Target: Ribonuclease P protein component 4 from Candidatus Bathyarchaeota archaeon, MGGKLFKEIATEIIRDLLNRAEKIIKEDKDLSLAKRYAKLALDISTKCRIKLSYVSPHIICKKCETIMIPGKTCTIRIRSKRFKHLVITCLVCGRKIRKPVIY

Starting binder, a nanobody numbered sequentially from its first residue: QVQLQESGGGLVAAGGSLRLSCAASGNTDIILSEGWYRQAPGKERELVASITRDGFPLYADSVKGRFTISRDNAKNTVYLAMASLKPEDTAVYYCAAIVDDDDDDDGPESYAPKYWGQGTQVTVSS

The predicted pose of the binder on its target:
Amino acid sequence: MGGKLFKEIATEIIRDLLNRAEKIIKEDKDLSLAKRYAKLALDISTKCRIKLSYVSPHIICKKCETIMIPGKTCTIRIRSKRFKHLVITCLVCGRKIRKPVIY
Amino acid sequence: QVQLQESGGGLVAAGGSLRLSCAASGNTDIILSEGWYRQAPGKERELVASITRDGFPLYADSVKGRFTISRDNAKNTVYLAMASLKPEDTAVYYCAAIVDDDDDDDGPESYAPKYWGQGTQVTVSS
């Protein structure tokens, strides 16, 4: 009960932080503040052993800690060499993040 | 191949203004975004501002409200208007491009902009 409750509370905090980071980017506000929220969410996920992909659709560039918002901080491109996958390019640092597409 | 050529640097008093230009040539269709980076002596290169090919800007906190990045797609040129300049803005300013090419690299070194200009010096006197 205690461990499950702490993970549920931590999950809601992670979601709130990532939603706040997204809003900051979409409103063209303080990029540094958005990065701080994303970093805090990553730190909580690590400490609480919560896999971010299970609790949020957001992707964070781990090199520059920028939340990936298409059309703002990243672009998304589909590649189909051998298998279908997404290439997410961070427009802040240039890192490419690859995610498989199941189909 | 993309070539980037900066211009507009110089010496200016604190509180003054400058406008940097970055002209892109070659295979410019692959450019996803262009940015201005700066490097002061003994410091790491840092992002100042970037703009997507659709014109969406991002700014570092240290320049927000003082610098404006803009894009003229007809001229393949990106501008950085710098106002309220401070001595700590003194650096070499580089134009750089993030591109969409087929030679994607999965390694850690693939996260930097692929094409860089030669740099232009900006010096802000106290």

Nobody has measured binding here: every structure and every effect described below comes from a structure prediction model.

## Tyr59His/Asp106Ile

Both substitutions are made in the starting design: Tyr59 sits in CDR2 and Asp106 in CDR3. The model doesn't place the starting complex with confidence, so neither residue has a contact that can be trusted.

The target is bound by this mutant, which is predicted to associate far more readily than the start. It becomes the best design so far. His59 now hydrogen-bonds to the target's Asp28 through both its backbone and its side chain, while Ile106 has no lasting contact. A polar histidine probably suits an acidic neighbor, but the two substitutions can't be separated.

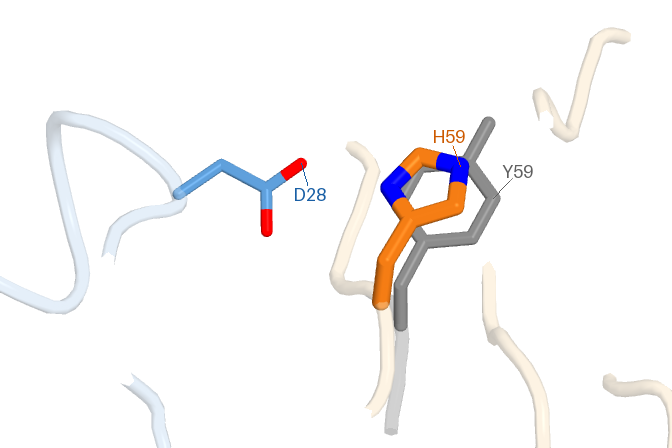
Close-up of Tyr59His, with the old side chain in gray, the new one in orange and the target's Asp28 in blue. Dashes in these pictures mark polar contacts in a single prediction; the discussion ignores those that don't recur across predictions.

## Asp104Pro/Pro113Tyr

Both positions are in CDR3. Asp104 forms salt bridges with the target's Arg79 and Arg98; Pro113 only grazes Cys93.

Asp104Pro/Pro113Tyr is worth a look, because it is predicted to improve binding by a large margin, and it is carried forward. Neither new residue holds a steady contact of its own. Elsewhere in the loop, binder Asp101 gains a salt bridge with Lys96, and Ala112 pairs backbone to backbone with Gly94. Those gains may outweigh the lost salt bridges, though the contacts don't show which substitution brings them.

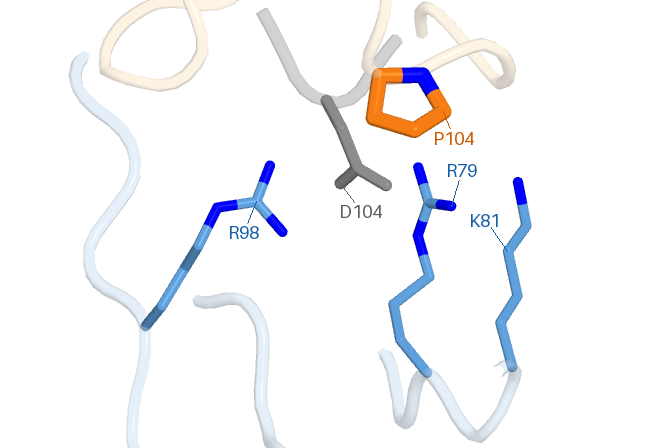
Close-up of Asp104Pro, with the target's Arg79, Lys81 and Arg98.

## His59Tyr/Ile106Asp

This mutant puts the original residues back at both positions, keeping Pro104 and Tyr113. His59 now pairs through its backbone with the target's Lys29 and Leu31, and Ile106 touches nothing steadily.

As a result of His59Tyr/Ile106Asp, predicted affinity increases, and this becomes the best design so far. Tyr59 keeps the same backbone pairing. Asp106 comes close to Arg98, where its negative charge may help a little. Binder Lys64 swaps a salt bridge with Asp30 for packing against Asp28.

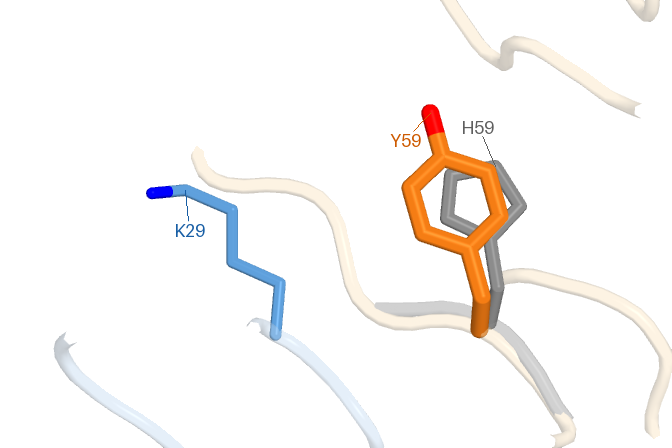
Close-up of His59Tyr, with the target's Lys29.

## Leu58Ser/Asp102Gly

Leu58, in CDR2, packs against the target's Ile25, Lys29 and Leu31. Asp102, in CDR3, forms salt bridges with Arg77 and Arg79.

Logged Leu58Ser/Asp102Gly: predicted affinity for the target is much worsened, so the best design so far stands. Ser58 reaches only Leu31, and Gly102 keeps just a backbone hydrogen bond to Arg79. Contacts from Tyr37, Thr52 and Pro57 also go, while Phe56 gains packing on Asp28. Serine is probably too small and polar to replace leucine on this greasy patch.

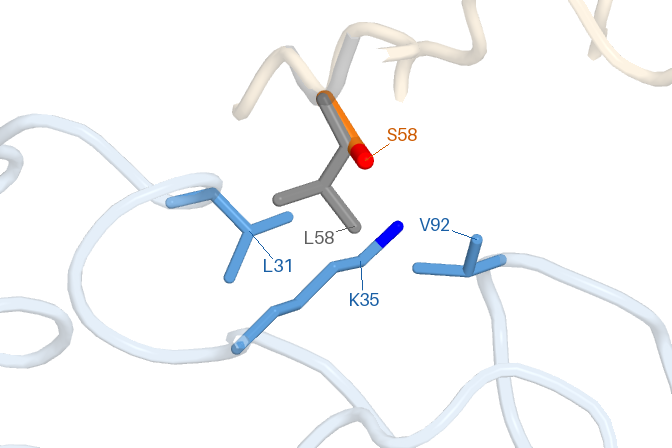
Close-up of Leu58Ser, the old binder laid onto the new pose, with the target's Leu31, Lys35 and Val92.

## Phe56Leu/Leu58Gly

Both substitutions fall in CDR2. Phe56 packs on the target's Ile25, Lys29 and Lys72, next to the patch that Leu58 covers.

The target is bound by this mutant, which is predicted to associate far less readily than the best design so far; it is dropped. Leu56 packs on Lys29 and Leu31, and Gly58 just brushes Leu31. The same Tyr37, Thr52 and Pro57 contacts disappear as in the previous mutant. Two smaller residues likely leave the patch poorly covered.

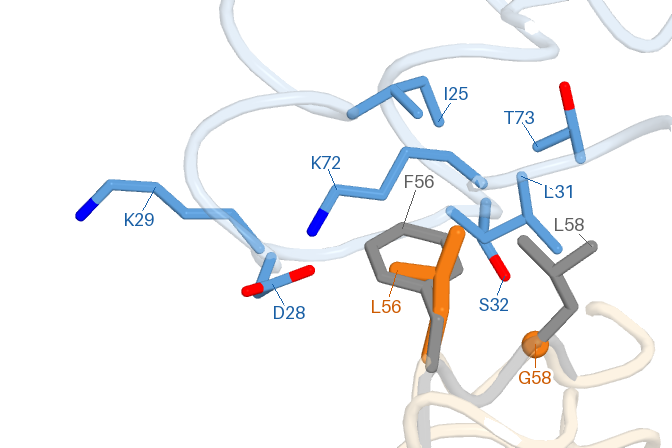
Close-up of Phe56Leu/Leu58Gly, the old binder laid onto the new pose, with the target's Ile25, Asp28, Lys29, Leu31, Ser32, Lys72 and Thr73.

## Leu32Tyr/Asp100Tyr

Leu32, in CDR1, packs on the target's Leu91. Asp100, in CDR3, forms a salt bridge with Arg77.

Leu32Tyr/Asp100Tyr is worth a look, because it is predicted to impair binding severely. It isn't carried forward. The model no longer gives a pose to rely on, so new contacts can't be read. Tyrosine at 100 does remove the negative charge that faced Arg77, which may be part of the reason.

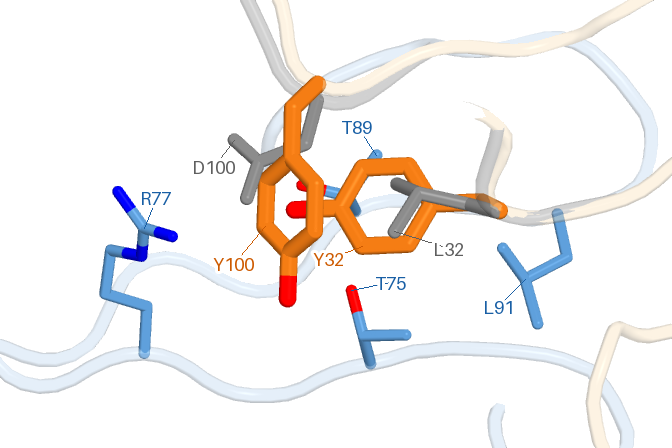
Close-up of Leu32Tyr/Asp100Tyr, the variant laid onto the earlier design's pose, with the target's Thr75, Arg77, Thr89 and Leu91.

## Thr52Phe/Asp105Lys

Thr52, in CDR2, packs on the target's Lys72. Asp105, in CDR3, lies at the edge of Arg98.

As a result of Thr52Phe/Asp105Lys, predicted affinity decreases sharply, and the best design so far is unchanged. Phe52 finds new packing on Gly71, Thr75 and Leu91, but Asp61 loses its salt bridge with Arg36 and Lys64 its packing on Asp28. Lys105 still sits near Arg98, where like charges probably repel.

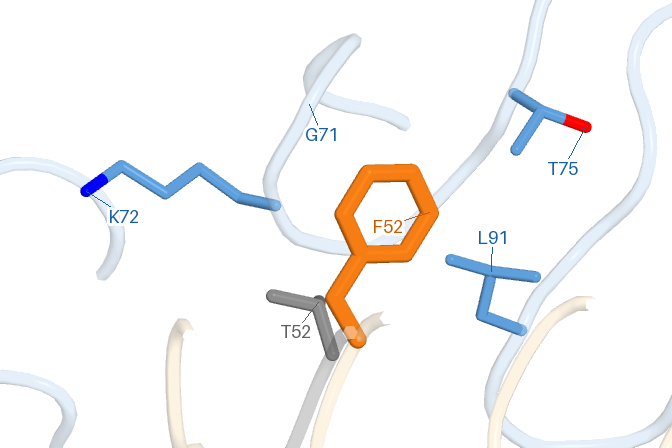
Close-up of Thr52Phe, with the target's Gly71, Lys72, Thr75 and Leu91.

## Ser33Thr/Asp102Gly

Ser33, in CDR1, packs on the target's Leu91 and hydrogen-bonds through its side chain to that residue's backbone. Asp102Gly appears again, removing the salt bridges with Arg77 and Arg79.

Logged Ser33Thr/Asp102Gly: predicted affinity for the target is about maintained. With no gain, the best design so far stays. Thr33 keeps the packing but not the hydrogen bond. Gly102 has its backbone bond to Arg79, and neighboring Asp103 picks up a salt bridge with Arg77, plus packing on Arg79 and Val87. One acid may be covering for another.

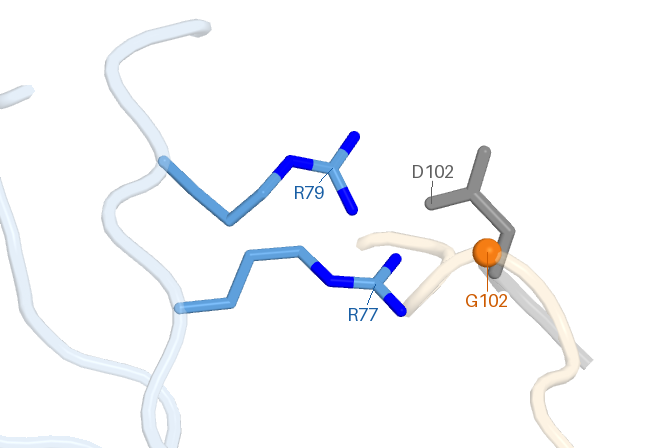
Close-up of Asp102Gly, with the target's Arg77 and Arg79.

## Phe56Trp/Pro57Met

Phe56 packs on the target's Ile25, Lys29 and Lys72, and Pro57 beside it packs on Lys29.

The target is bound by this mutant, which is predicted to associate far less readily than the best design so far, and it is set aside. Trp56 holds Lys29 and Lys72 but trades Ile25 for Lys26; Met57 has only a weak touch on Lys29. Packing by Thr52 on Lys72 and Asp61 on Ser32 is lost. The larger ring probably fits less well, though Met57 may share the blame.

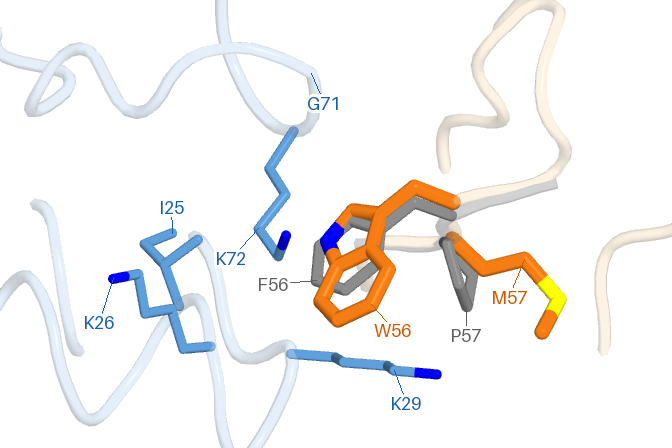
Close-up of Phe56Trp/Pro57Met, with the target's Ile25, Lys26, Lys29, Gly71 and Lys72.

## Ser33Asn/Asp106Tyr

Ser33 packs on and hydrogen-bonds to the target's Leu91, and Asp106 lies near Arg98.

Ser33Asn/Asp106Tyr is worth a look, because it is predicted to impair binding badly; the best design so far holds its place. Asn33 keeps both of serine's contacts. Tyr106 packs on Arg82, His85 and Arg98, yet Phe56 loses Ile25 and Lys29, and Thr52 loses Lys72. Giving up a negative charge beside Arg98 may also cost something.

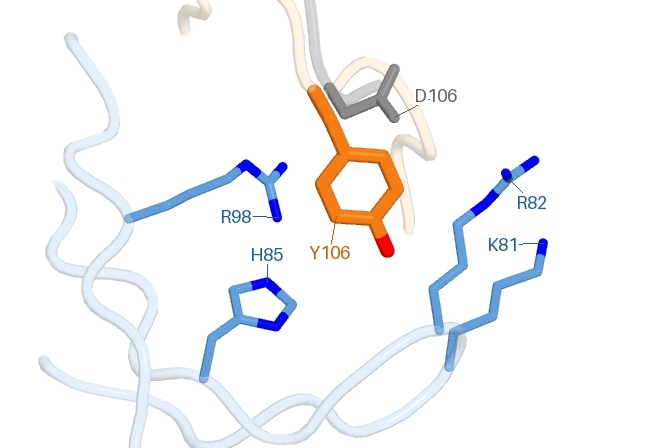
Close-up of Asp106Tyr, with the target's Lys81, Arg82, His85 and Arg98.

## Ile98Phe/Pro104Tyr

Ile98, in CDR3, packs along the target strand at Leu91, Val92, Cys93 and Gly94. Pro104 barely meets Arg98.

As a result of Ile98Phe/Pro104Tyr, predicted affinity falls steeply, and neither substitution is kept. Phe98 packs on the same four residues and Tyr104 adds Arg82, but Ser33 loses its hydrogen bond to Leu91. Phenylalanine may be too bulky here; the contacts alone don't account for so large a drop.

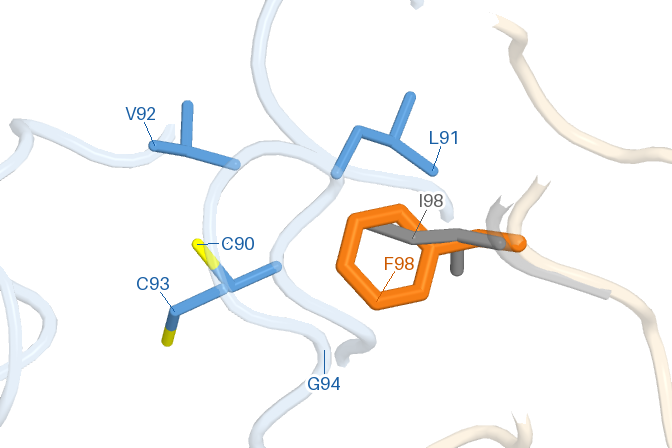
Close-up of Ile98Phe, with the target's Cys90, Leu91, Val92, Cys93 and Gly94.

## Tyr59Lys/Ile98Leu

Tyr59 pairs through its backbone with the target's Lys29 and Leu31. Ile98 packs on Leu91 through Gly94.

Logged Tyr59Lys/Ile98Leu: predicted affinity for the target is much worsened, and the best design so far remains. Lys59 loses the pairing and only skims Leu31. Leu98 reaches Thr89, Leu91 and Gly94 but no longer Val92 or Cys93, and Ser33, Thr52 and Leu58 each lose packing. A lysine near the target's Lys29 is probably unwelcome.

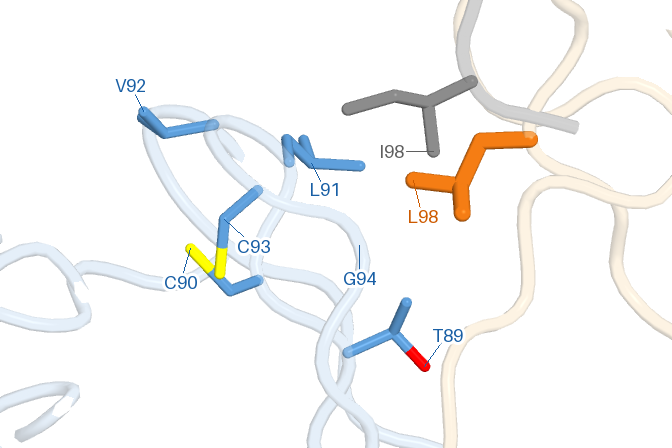
Close-up of Ile98Leu, with the target's Thr89, Cys90, Leu91, Val92, Cys93 and Gly94.

## Leu58Tyr/Tyr111Trp

Leu58 packs on the target's Ile25, Lys29 and Leu31. Tyr111, in CDR3, packs on Lys63, Gly94 and Arg95.

The target is bound by this mutant, which is predicted to associate far less readily than the best design so far, so it goes no further. Tyr58 packs on Leu31, Lys35 and Val92 and hydrogen-bonds to Lys35, but leaves Ile25 and Lys29. Trp111 keeps only Lys63. Tyr37 also loses its hydrogen bond to the backbone of Val92. The extra bulk at both positions may push neighbors out of place.

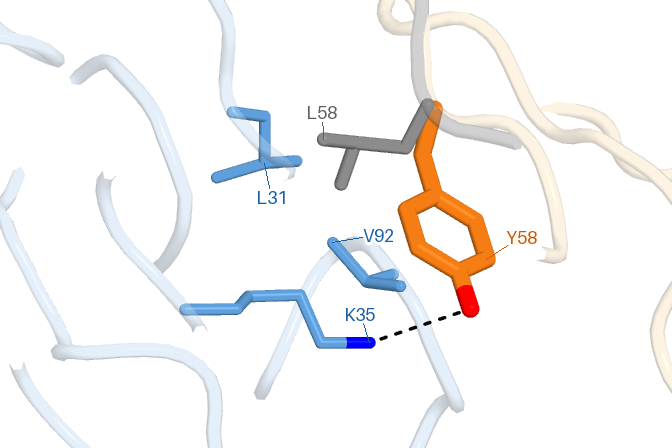
Close-up of Leu58Tyr, the old binder laid onto the new pose, with the target's Leu31, Lys35 and Val92.

## Pro104Asp/Lys114Leu

Pro104 has a marginal contact with the target's Arg98, and Lys114, also in CDR3, a marginal one with Val92 and Cys93.

Pro104Asp/Lys114Leu is worth a look, because it is predicted to impair binding, plainly though not drastically. The best design so far stays. Asp104 forms a salt bridge with Arg79, but Asp102 loses its own to the same arginine, so the charge gain probably cancels. Leu114 has no steady contact.

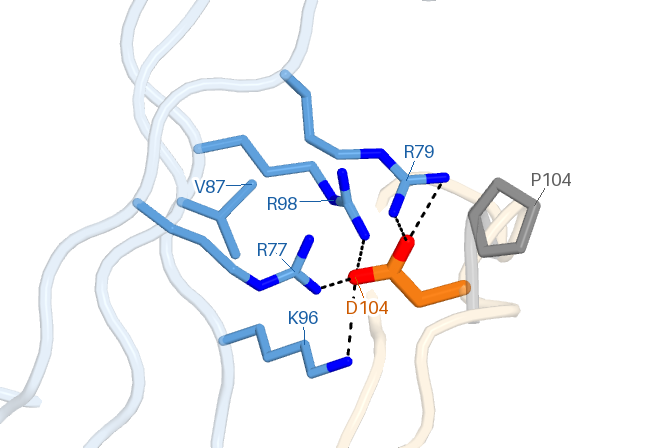
Close-up of Pro104Asp, with the target's Arg77, Arg79, Val87, Lys96 and Arg98.

## Pro104Asp/Ser110Gly

Pro104Asp returns, now with Ser110Gly. Ser110 pairs backbone to backbone with the target's Lys96.

As a result of Pro104Asp/Ser110Gly, predicted affinity roughly holds, and the best design so far isn't replaced. Asp104 forms salt bridges with Arg79 and Arg98, and Gly110 keeps the pairing with Lys96, which needs no side chain. Why the added salt bridges bring no gain isn't clear from the contacts.

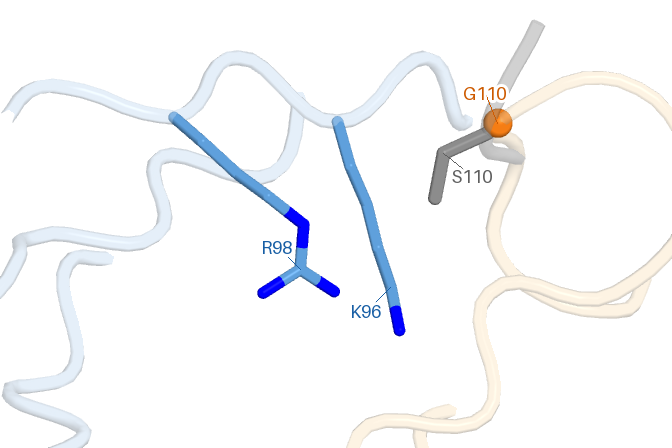
Close-up of Ser110Gly, with the target's Lys96 and Arg98.

## Tyr59Trp/Asp100Pro

Tyr59 pairs through its backbone with the target's Lys29 and Leu31, and Asp100 forms a salt bridge with Arg77.

Logged Tyr59Trp/Asp100Pro: predicted affinity for the target is much worsened, and the mutant is dropped. The pose is too uncertain to give new contacts. Proline can't replace the charge that aspartate offers Arg77, a likely part of the loss.

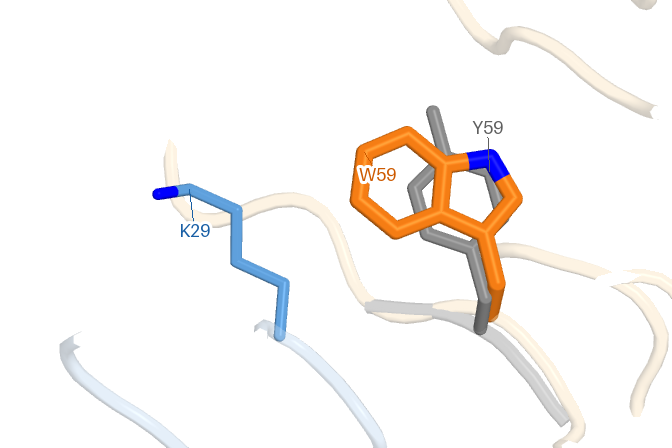
Close-up of Tyr59Trp, the variant laid onto the earlier design's pose, with the target's Lys29.

## Ser33Tyr/Ser110Arg

Ser33 packs on and hydrogen-bonds to the target's Leu91; Ser110 pairs with Lys96 through its backbone.

The target is bound by this mutant, which is predicted to associate far less readily than the best design so far, and it isn't adopted. The model is unsure of the pose, so neither new residue can be assigned contacts. Arg110 would bring positive charge towards Lys96, which probably disfavors it.

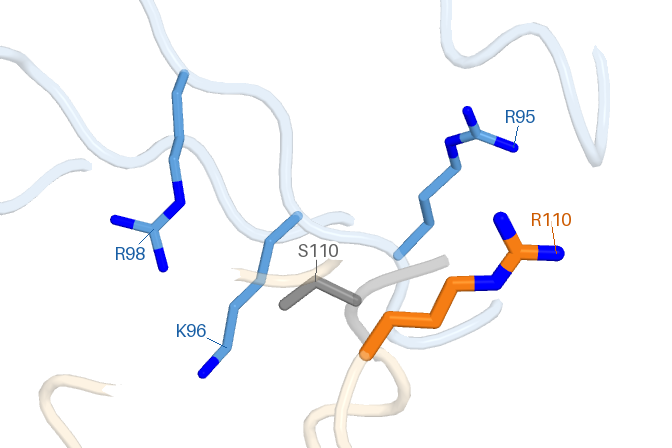
Close-up of Ser110Arg, with the target's Arg95, Lys96 and Arg98.

## Phe56Trp/Leu58Ile

Phe56 and Leu58 both pack on the target's Ile25 and Lys29; Phe56 also covers Lys72, and Leu58 covers Leu31.

Phe56Trp/Leu58Ile is worth a look, because it is predicted to impair binding greatly, leaving the best design so far in place. Trp56 packs on Lys26, Lys29 and Lys72, and Ile58 on Lys29 and Leu31. Neither now reaches Ile25, so a greasy target residue probably loses its cover.

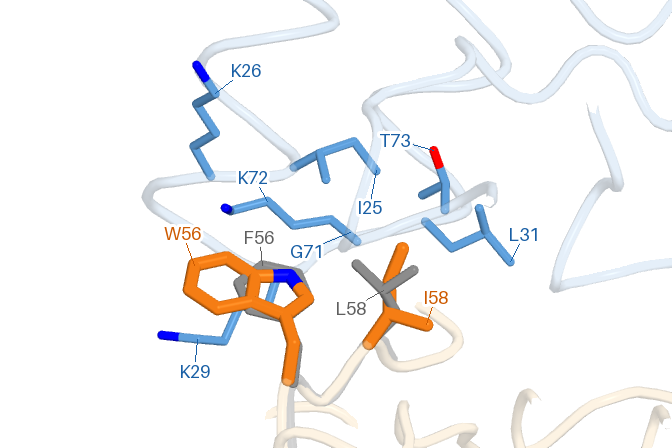
Close-up of Phe56Trp/Leu58Ile, with the target's Ile25, Lys26, Lys29, Leu31, Gly71, Lys72 and Thr73.

## Ser33Ile/Asp103Gln

Ser33 makes its usual contacts with the target's Leu91, and Asp103, in CDR3, lies at the margin of Lys96 and Arg98.

As a result of Ser33Ile/Asp103Gln, predicted affinity decreases sharply, and the substitutions are rejected. No dependable pose remains to show new contacts. Glutamine gives up a negative charge in a basic neighborhood, which may contribute.

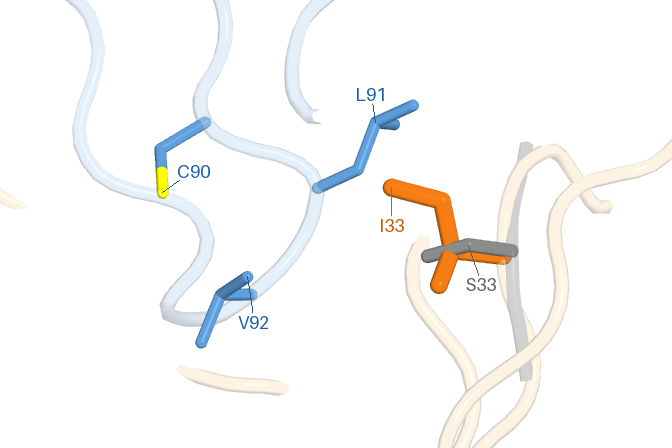
Close-up of Ser33Ile, the variant laid onto the earlier design's pose, with the target's Cys90, Leu91 and Val92.

## Overall best

The overall best by prediction is the His59Tyr/Ile106Asp mutant, which differs from the start only by Asp104Pro/Pro113Tyr: QVQLQESGGGLVAAGGSLRLSCAASGNTDIILSEGWYRQAPGKERELVASITRDGFPLYADSVKGRFTISRDNAKNTVYLAMASLKPEDTAVYYCAAIVDDDDPDDGPESYAYKYWGQGTQVTVSS

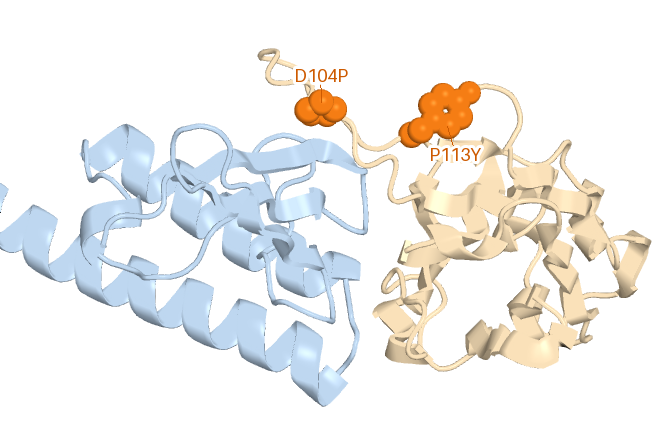
The whole final complex, target in pale blue and binder in pale orange, with the side chains that differ from the start as orange spheres.

## What this target wants from a binder

The predictions favor a greasy CDR2 patch over the target's Ile25, Lys29 and Leu31. Phe56 and Leu58 carry it, and every replacement tried there, smaller, larger or merely reshaped, comes with a large predicted loss, always alongside a second substitution. Tyr59 supports the patch through its backbone; histidine also allows that pairing, while the lysine and tryptophan mutants fare badly.

Along the strand from Leu91 to Gly94, the predictions favor isoleucine at 98 and a small residue at 33. Threonine at 33 is tolerated, whereas the mutants with asparagine, tyrosine or isoleucine there all lose heavily.

The basic surface around Arg77, Arg79, Lys96 and Arg98 calls for acids in CDR3, chiefly Asp100, Asp101 and Asp102. They partly back each other up: losing Asp102 can be harmless, and an extra acid at 104 brings no predicted gain. Position 110 needs only its backbone, so glycine serves.

Best avoided are added positive charge facing this basic surface and extra bulk in closely packed spots. Since all substitutions came in pairs, most of these lessons are likely rather than proven, even within the model.